User: What is the target, and where does the binder sit?

Expert: It is the transcription elongation factor GreA from the SAR202 cluster, possibly just one domain. A 66-residue minibinder lies against a site made mostly of loops, with exposed prolines and serines. Structures and binding changes here all come from computer prediction, not laboratory measurement.

User: These are the sequences.

Target: MAEPTYLTSEGLAKLREEAEVFRTARRQGVAARIQRANSIGGTVDNAEYEEAKKEQAFIEGHILDLAKIINNAKIIDTSRKPSGVVQIGSKVKVLNQNKNIQVVYQILGSPETNPSKGRISNLSPIGSALLGKQIGDVAVVQVPAGTINLEILEIK

Starting binder: QPRSEWELFLRNMGYDDEAIDEFLRELRKMSEEERERKLRKLLRYFKVVDEEIIEEFIEEVMEELR

Computed backbone of the complex, before any changes:
Amino acid sequence: MAEPTYLTSEGLAKLREEAEVFRTARRQGVAARIQRANSIGGTVDNAEYEEAKKEQAFIEGHILDLAKIINNAKIIDTSRKPSGVVQIGSKVKVLNQNKNIQVVYQILGSPETNPSKGRISNLSPIGSALLGKQIGDVAVVQVPAGTINLEILEIK
Amino acid sequence: QPRSEWELFLRNMGYDDEAIDEFLRELRKMSEEERERKLRKLLRYFKVVDEEIIEEFIEEVMEELR
Repeated sequence: MAEPTYLTSEGLAKLREEAEVFRTARRQGVAARIQRANSIGGTVDNAEYEEAKKEQAFIEGHILDLAKIINNAKIIDTSRKPSGVVQIGSKVKVLNQNKNIQVVYQILGSPETNPSKGRISNLSPIGSALLGKQIGDVAVVQVPAGTINLEILEIK
Repeated sequence: QPRSEWELFLRNMGYDDEAIDEFLRELRKMSEEERERKLRKLLRYFKVVDEEIIEEFIEEVMEELR
């Protein structure tokens, strides 16, 4: 049994759509590839057959993975009023005190992370360190590049 | 000029100019297989699980090293 996966309503809708595409078009397409690889010319195209079987295993595994995430999802309400405390869903402006630069993070569940856009997991080193903090607090975070000190400037 | 997405990733994760230079310098010493393994380990550390984002990050870094 896994911990819940936090998702926005948009993120959950995207995962459901992806699961539907995999259950229908992708599954049927790979079945056709396997059938073609088996039936041509009396000689099995072993390379195509093996590639199609690998794709089939990926598709079936992905369907199961998506189903687990969807069934364990908890929806983040991103429309509520800003809190004085960093929560999952919060957009947090911080000052990196080491380099005197400002960064904006949004803390989300892992399926919606995109660090290049500032979207970080609630389970990541930075995300977990920011949770529960208030404006004026400093989070001390260990990352591969070293220790960073993040002062919380705004919570939205 | 806009920063590439792999660089924005690292800067958002606390890398400064010196840390980015060292990151690239260390990767240049590695084989392509070792680079991919190290990059995937980095992404797992930050809990990035979307395979499309993972593959784009790795591809962009590999292109930078060429």

Each step alters the binder and is compared with the working design, the best so far. First is M13L/K47H. Binder Met13 touches target Pro115 and Ile126, and binder Lys47 touches target Ser121, Leu123 and Ser124. What happens to complex formation?

Expert: It is predicted to be favoured, so both replacements enter the working design. Leu13 keeps only Pro115, His47 keeps only Leu123, and binder Asn12 loses its hydrogen bond to target Ser116. The contacts do not explain the gain.

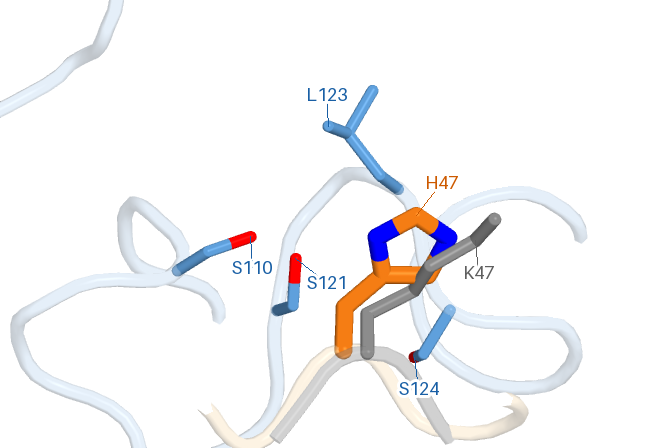
K47H near target Ser121, Leu123 and Ser124, with the old side chain gray, the new one orange and target residues blue. These views use one predicted model apiece and draw its polar contacts as dashes; the description keeps to bonds found in a majority of the models.

User: In L8V/L13F/Y45Q, Leu8 and Leu13 of the first helix rest on target Ser116 and Pro115, and Tyr45 of the third lies against target Pro125 and Pro144. Gain or loss?

Expert: A large predicted loss. Val8 keeps its contact and Phe13 adds target Ile120, but Gln45 only grazes the prolines, and binder Phe46 loses target Val143. Aromatic rings stack well against proline, so removing the tyrosine is a plausible cause.

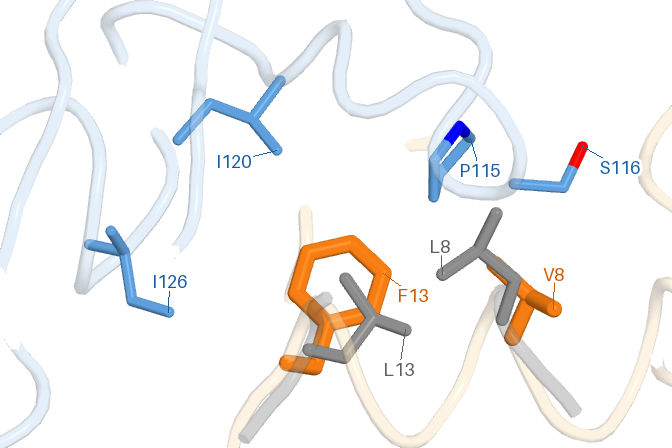
L13F and L8V near target Pro115, Ser116 and Ile120.

User: With F9M/A19E, Phe9 contacts target Pro115 and Ser116, while Ala19 in the second helix skims target Ala145. Is binding gained or reduced?

Expert: Neither, in the prediction, so the working design stays. Met9 covers the same residues, suggesting that a ring is unnecessary there. Glu19 forms a salt bridge with target Lys99, without evident benefit.

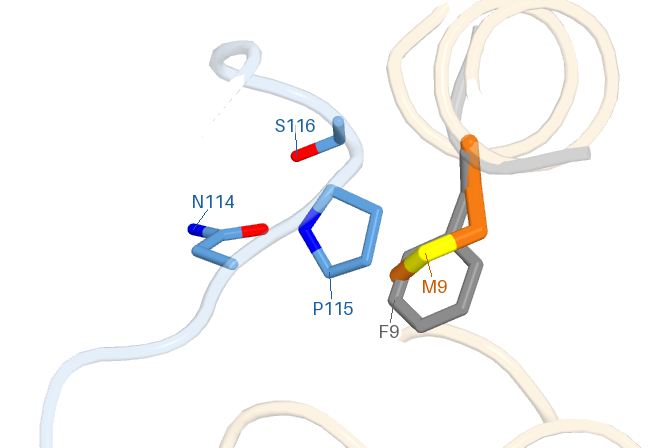
F9M beside target Pro115 and Ser116.

User: For Y15V/F46T, loop residue Tyr15 touches target Ala145, and Phe46 nestles among target Pro125, Ile126, Val143 and Pro144. How does predicted affinity change?

Expert: It falls sharply. Both smaller side chains barely reach the target, and binder Asn12 loses its backbone hydrogen bond to target Tyr105. Threonine probably cannot fill the hydrophobic patch that phenylalanine covers, though Val15 may share the blame.

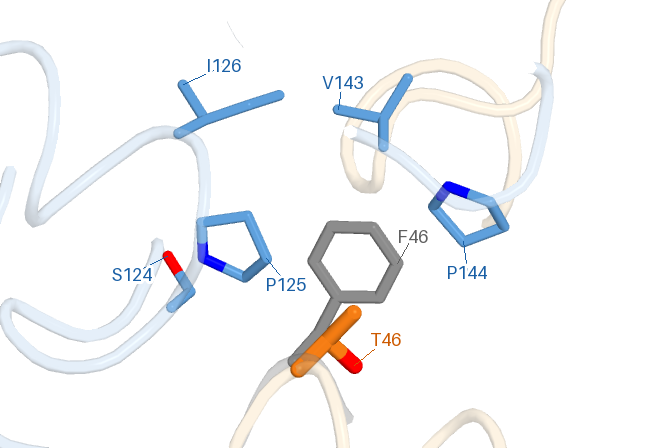
F46T with target Pro125, Ile126, Val143 and Pro144.

User: Next is N12D/L13E/Y45L. Asn12 hydrogen-bonds to target Tyr105 and the Pro115 backbone, Leu13 touches Pro115, and Tyr45 covers target Pro125 and Pro144. Is binding increased, decreased or unchanged?

Expert: Greatly decreased in the model, which finds no reliable placement for the binder. Aspartate lacks asparagine's side-chain hydrogen-bond donor, glutamate brings charge to a nonpolar contact, and leucine has no ring. Any of these could contribute.

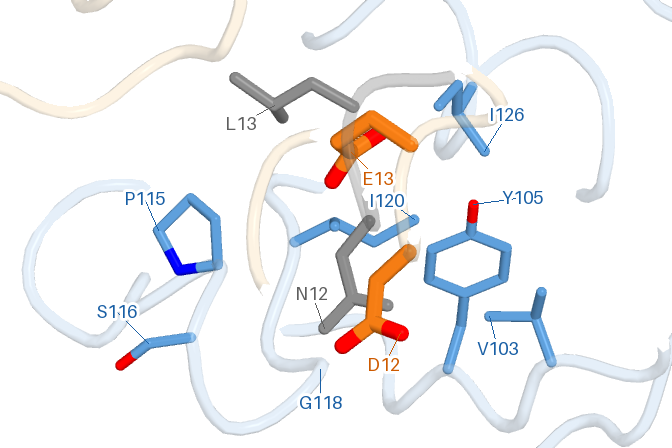
N12D and L13E overlaid on the earlier pose, near target Tyr105 and Pro115.

User: Y45K/F46I/I53Q changes both aromatics on the target's Pro125 and Pro144 patch, plus Ile53, which meets target Asn114 from the fourth helix. Is it preferred over the working design?

Expert: No, the working design is predicted to bind far better. Lys45 and Ile46 make only glancing contact, and binder Leu13 loses target Pro115. Gln53 keeps Asn114 and adds a hydrogen bond to the target's Thr113 backbone. The patch seems to need size and shape as well as hydrophobicity.

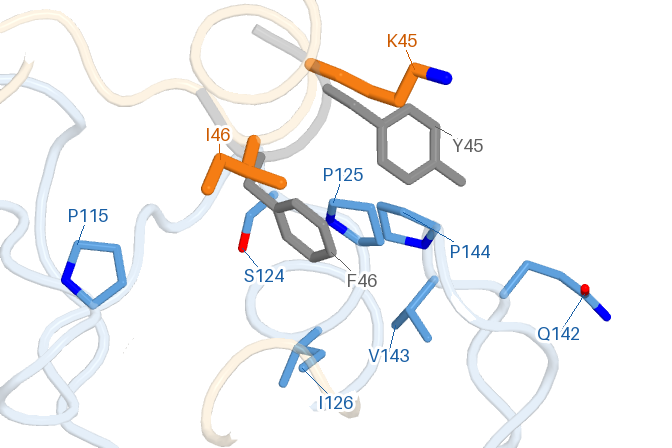
F46I and Y45K near target Pro125, Val143 and Pro144.

User: In L42R/V48A/V49H, Leu42 touches target Pro144, while loop residues Val48 and Val49 touch target Pro115 and Ser110. What is the effect on complex formation?

Expert: It is predicted to be about unaffected, so none is kept. Arg42 and Ala48 lose their packing, but His49 forms backbone hydrogen bonds with target Ser110 and Thr113. With contacts also shifting around binder Tyr15, gains and losses may cancel.

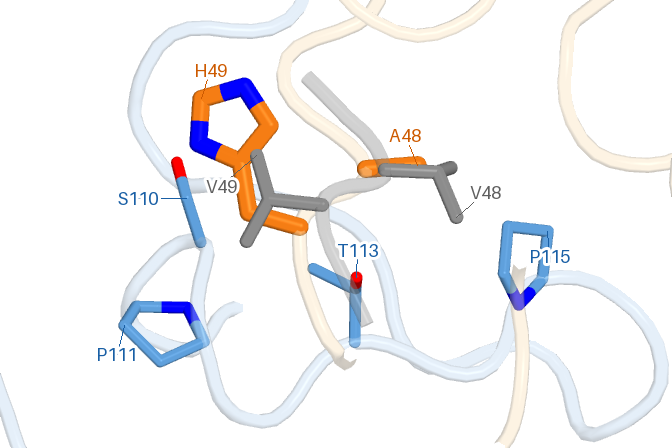
V49H and V48A near target Ser110, Thr113 and Pro115.

User: In the same loop comes H47Y/D50L. His47 rests on target Leu123, and Asp50 brushes target Pro111. Is this a gain or a loss?

Expert: A predicted loss. Tyr47 adds target Ser124, Leu50 reaches target Lys14 and Glu18, and binder Glu51 meets target Glu18 and Phe22. The added contacts leave the decline unexplained.

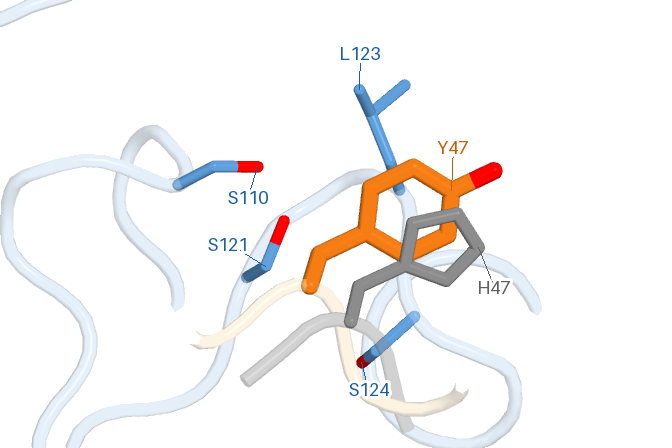
H47Y beside target Leu123 and Ser124.

User: For D16E/Y45S/I53T, Asp16 has a salt bridge to target Lys99, Tyr45 covers target Pro125 and Pro144, and Ile53 touches target Asn114. Is binding gained or reduced?

Expert: Predicted binding is much reduced, and no dependable pose emerges. Glu16 preserves the charge, whereas serine is far too small to cover the prolines. Position 45 is again the likeliest cause, though it does not change alone.

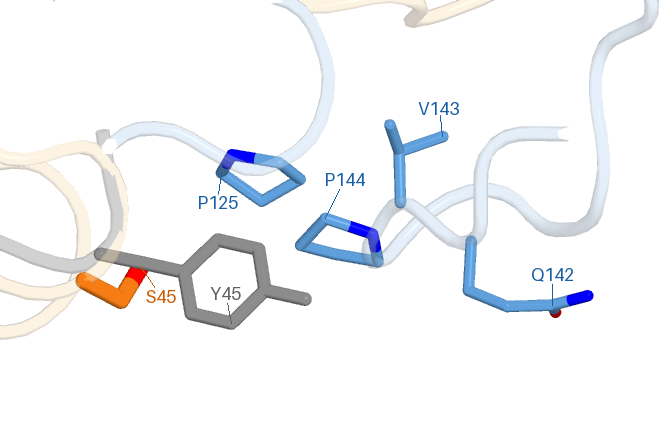
Y45S with target Pro125 and Pro144.

User: With S4A/D50N, Ser4 has no lasting target contact, and Asp50 only skims target Pro111. What does predicted affinity do?

Expert: It holds about steady, and neither is adopted. Ala4 stays clear and Asn50 still skims Pro111, so the charge at 50 seems unimportant.

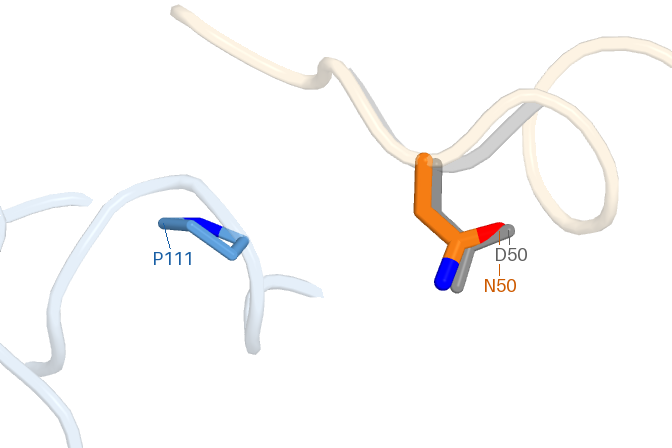
D50N beside target Pro111.

User: In E5D/I53K, Glu5 of the first helix forms a salt bridge with target Lys117, and Ile53 lies against target Asn114. Increased, decreased or unchanged?

Expert: Predicted binding is decreased. The shorter Asp5 loses the bridge and just brushes target Ser116, while Lys53 hardly meets Asn114. Flexible, charged lysine may pack less well than isoleucine, but the two effects cannot be separated.

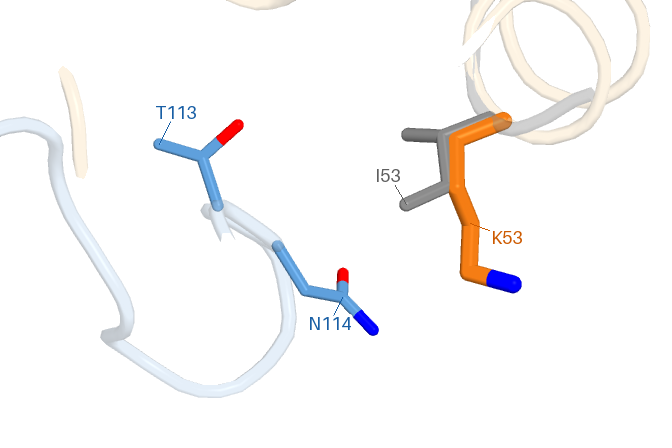
I53K near target Thr113 and Asn114.

User: For F9L/H47G, Phe9 covers target Pro115 and Ser116, and His47 contacts target Leu123. Would this variant be preferred?

Expert: No, it is predicted to bind far worse. Leu9 retains both contacts, but Gly47 has no side chain to offer Leu123. That gap, perhaps with a looser loop, is the likelier explanation.

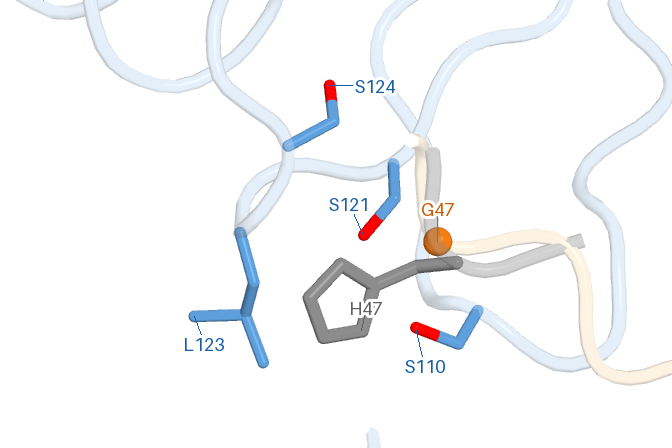
H47G near target Ser110, Ser121 and Leu123.

User: In L8A/D16Y, Leu8 touches target Ser116, and Asp16 pairs with target Lys99. How does complex formation respond?

Expert: The prediction shows little change, so the working design stands. Ala8 makes only faint contact, and Tyr16 trades the salt bridge for packing against target Lys99 and Ile101. Neither original side chain appears essential.

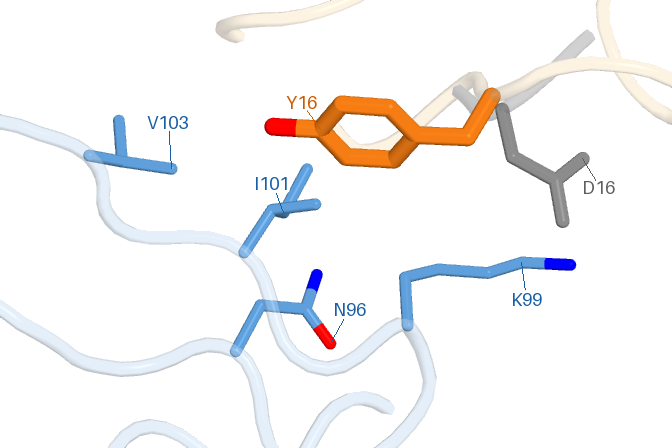
D16Y beside target Lys99 and Ile101.

User: L8F/L13K replaces the leucines on target Ser116 and Pro115. Gain or loss?

Expert: A heavy predicted loss, with the binder's position left uncertain. Lys13 would put a charge against the nonpolar proline, as Glu13 would, although crowding by Phe8 is also possible.

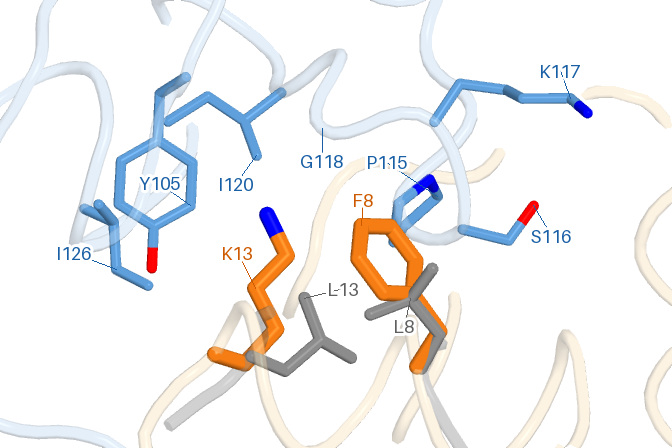
L8F and L13K overlaid on the earlier pose, near target Pro115 and Ser116.

User: With H47G/V49T/I53L, the old residues touch target Leu123, Ser110 and Asn114, respectively. Is binding gained or reduced?

Expert: Strongly reduced, according to the prediction. Gly47 and Thr49 both hydrogen-bond to Ser110, and Leu53 keeps Asn114, but the Leu123 contact is gone. Both Gly47 variants fare badly, which suggests that this position needs a side chain.

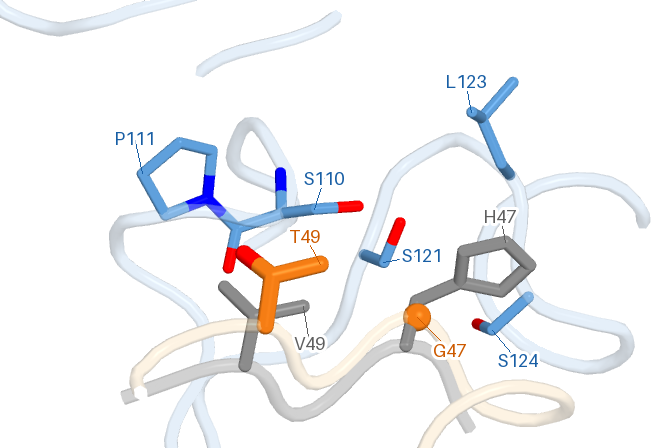
H47G and V49T near target Ser110 and Leu123.

User: In E5H/F9I, Glu5 pairs with target Lys117, and Phe9 sits on target Pro115 and Ser116. How is predicted affinity affected?

Expert: It stays about level, and neither is retained. His5 lies against Ser116, and Ile9 keeps both contacts. The salt bridge looks dispensable, which turns suspicion toward Lys53 in E5D/I53K.

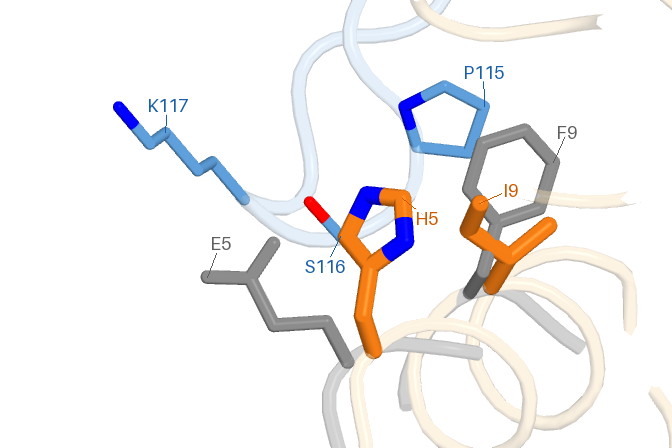
F9I and E5H near target Pro115, Ser116 and Lys117.

User: For V49G/D50N/E51Y, Val49 touches target Ser110, Asp50 grazes target Pro111, and Glu51 in the fourth helix has no stable contact. Increased, decreased or unchanged?

Expert: Predicted binding is increased, and all three join the working design. Gly49 makes backbone hydrogen bonds with target Ser110 and Thr113, while Tyr51 packs against target Phe58 and His62. Binder His47 also bonds to Ser110, and binder Glu52 pairs with target Lys14. Asn50 remains peripheral. His49 makes similar backbone bonds in a variant with no net gain, so the new aromatic contact may matter, though it is not isolated.

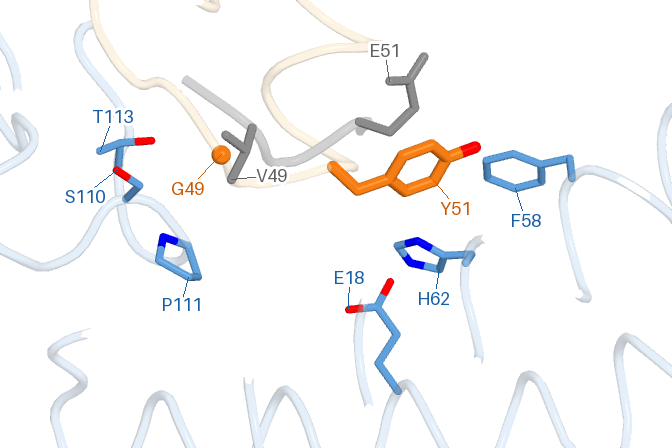
V49G and E51Y with target Ser110, Thr113, Phe58 and His62.

User: Consider Y45W/H47W/V48E. Tyr45 covers target Pro125 and Pro144 and hydrogen-bonds to the target's Gln142 backbone. His47 engages target Ser110 and Leu123, and Val48 touches target Pro115. Is it preferred over the working design?

Expert: No, the working design is far ahead in predicted binding, and the variant has no trustworthy pose. The tryptophans may be too bulky, or Glu48 may be ill suited to a nonpolar contact.

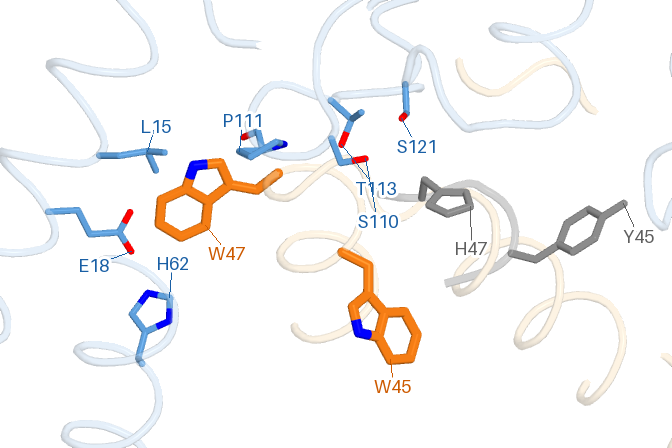
H47W and Y45W overlaid on the earlier pose, with target Ser110, Thr113 and Ser121.

User: In F9L/D16W, Phe9 contacts target Pro115 and Ser116, and Asp16 lies against target Lys99. What happens to complex formation?

Expert: It is predicted to remain much the same, so neither is kept. Leu9 holds both contacts, Trp16 adds target Ile101, and binder Glu52 loses its salt bridge. Leucine's apparent harmlessness here further implicates Gly47 in F9L/H47G.

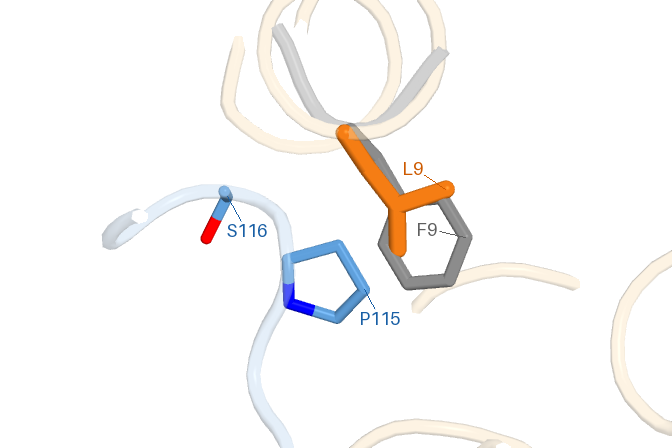
F9L beside target Pro115 and Ser116.

User: Which design is best overall?

Expert: The one carrying M13L/K47H/V49G/D50N/E51Y. It is predicted to bind far better than the starting binder, with a confidently modelled interface.

Final binder: QPRSEWELFLRNLGYDDEAIDEFLRELRKMSEEERERKLRKLLRYFHVGNYEIIEEFIEEVMEELR

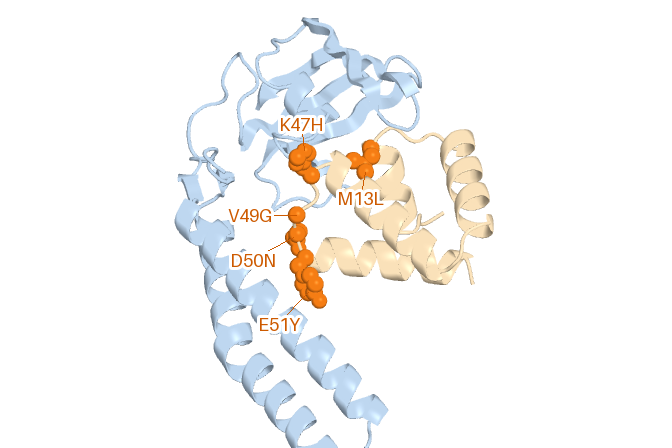
The final complex, with the target pale blue, the binder pale orange and side chains that differ from the start as orange spheres.

User: What does this target want from a binder?

Expert: The predictions favour binder Tyr45 and Phe46 over the hydrophobic patch of target Pro125, Val143 and Pro144. Every variant replacing either fares far worse, though always with other replacements present. Around target Pro115, they favour nonpolar binder Leu13 and the hydrogen bonds of Asn12, with Ile53 against target Asn114.

They also favour binder His47 on target Leu123, a backbone at 49 that bonds to target Ser110 and Thr113, and Tyr51 against target Phe58 and His62. Binder position 9 accepts several hydrophobic side chains, and the salt bridges from 5 and 16 appear optional.

The choices to avoid, as far as these combined replacements show, are charge or extra bulk at 13, glycine or larger rings at 47, and smaller or non-aromatic residues at 45 and 46. Extra contacts alone do not ensure better predicted binding.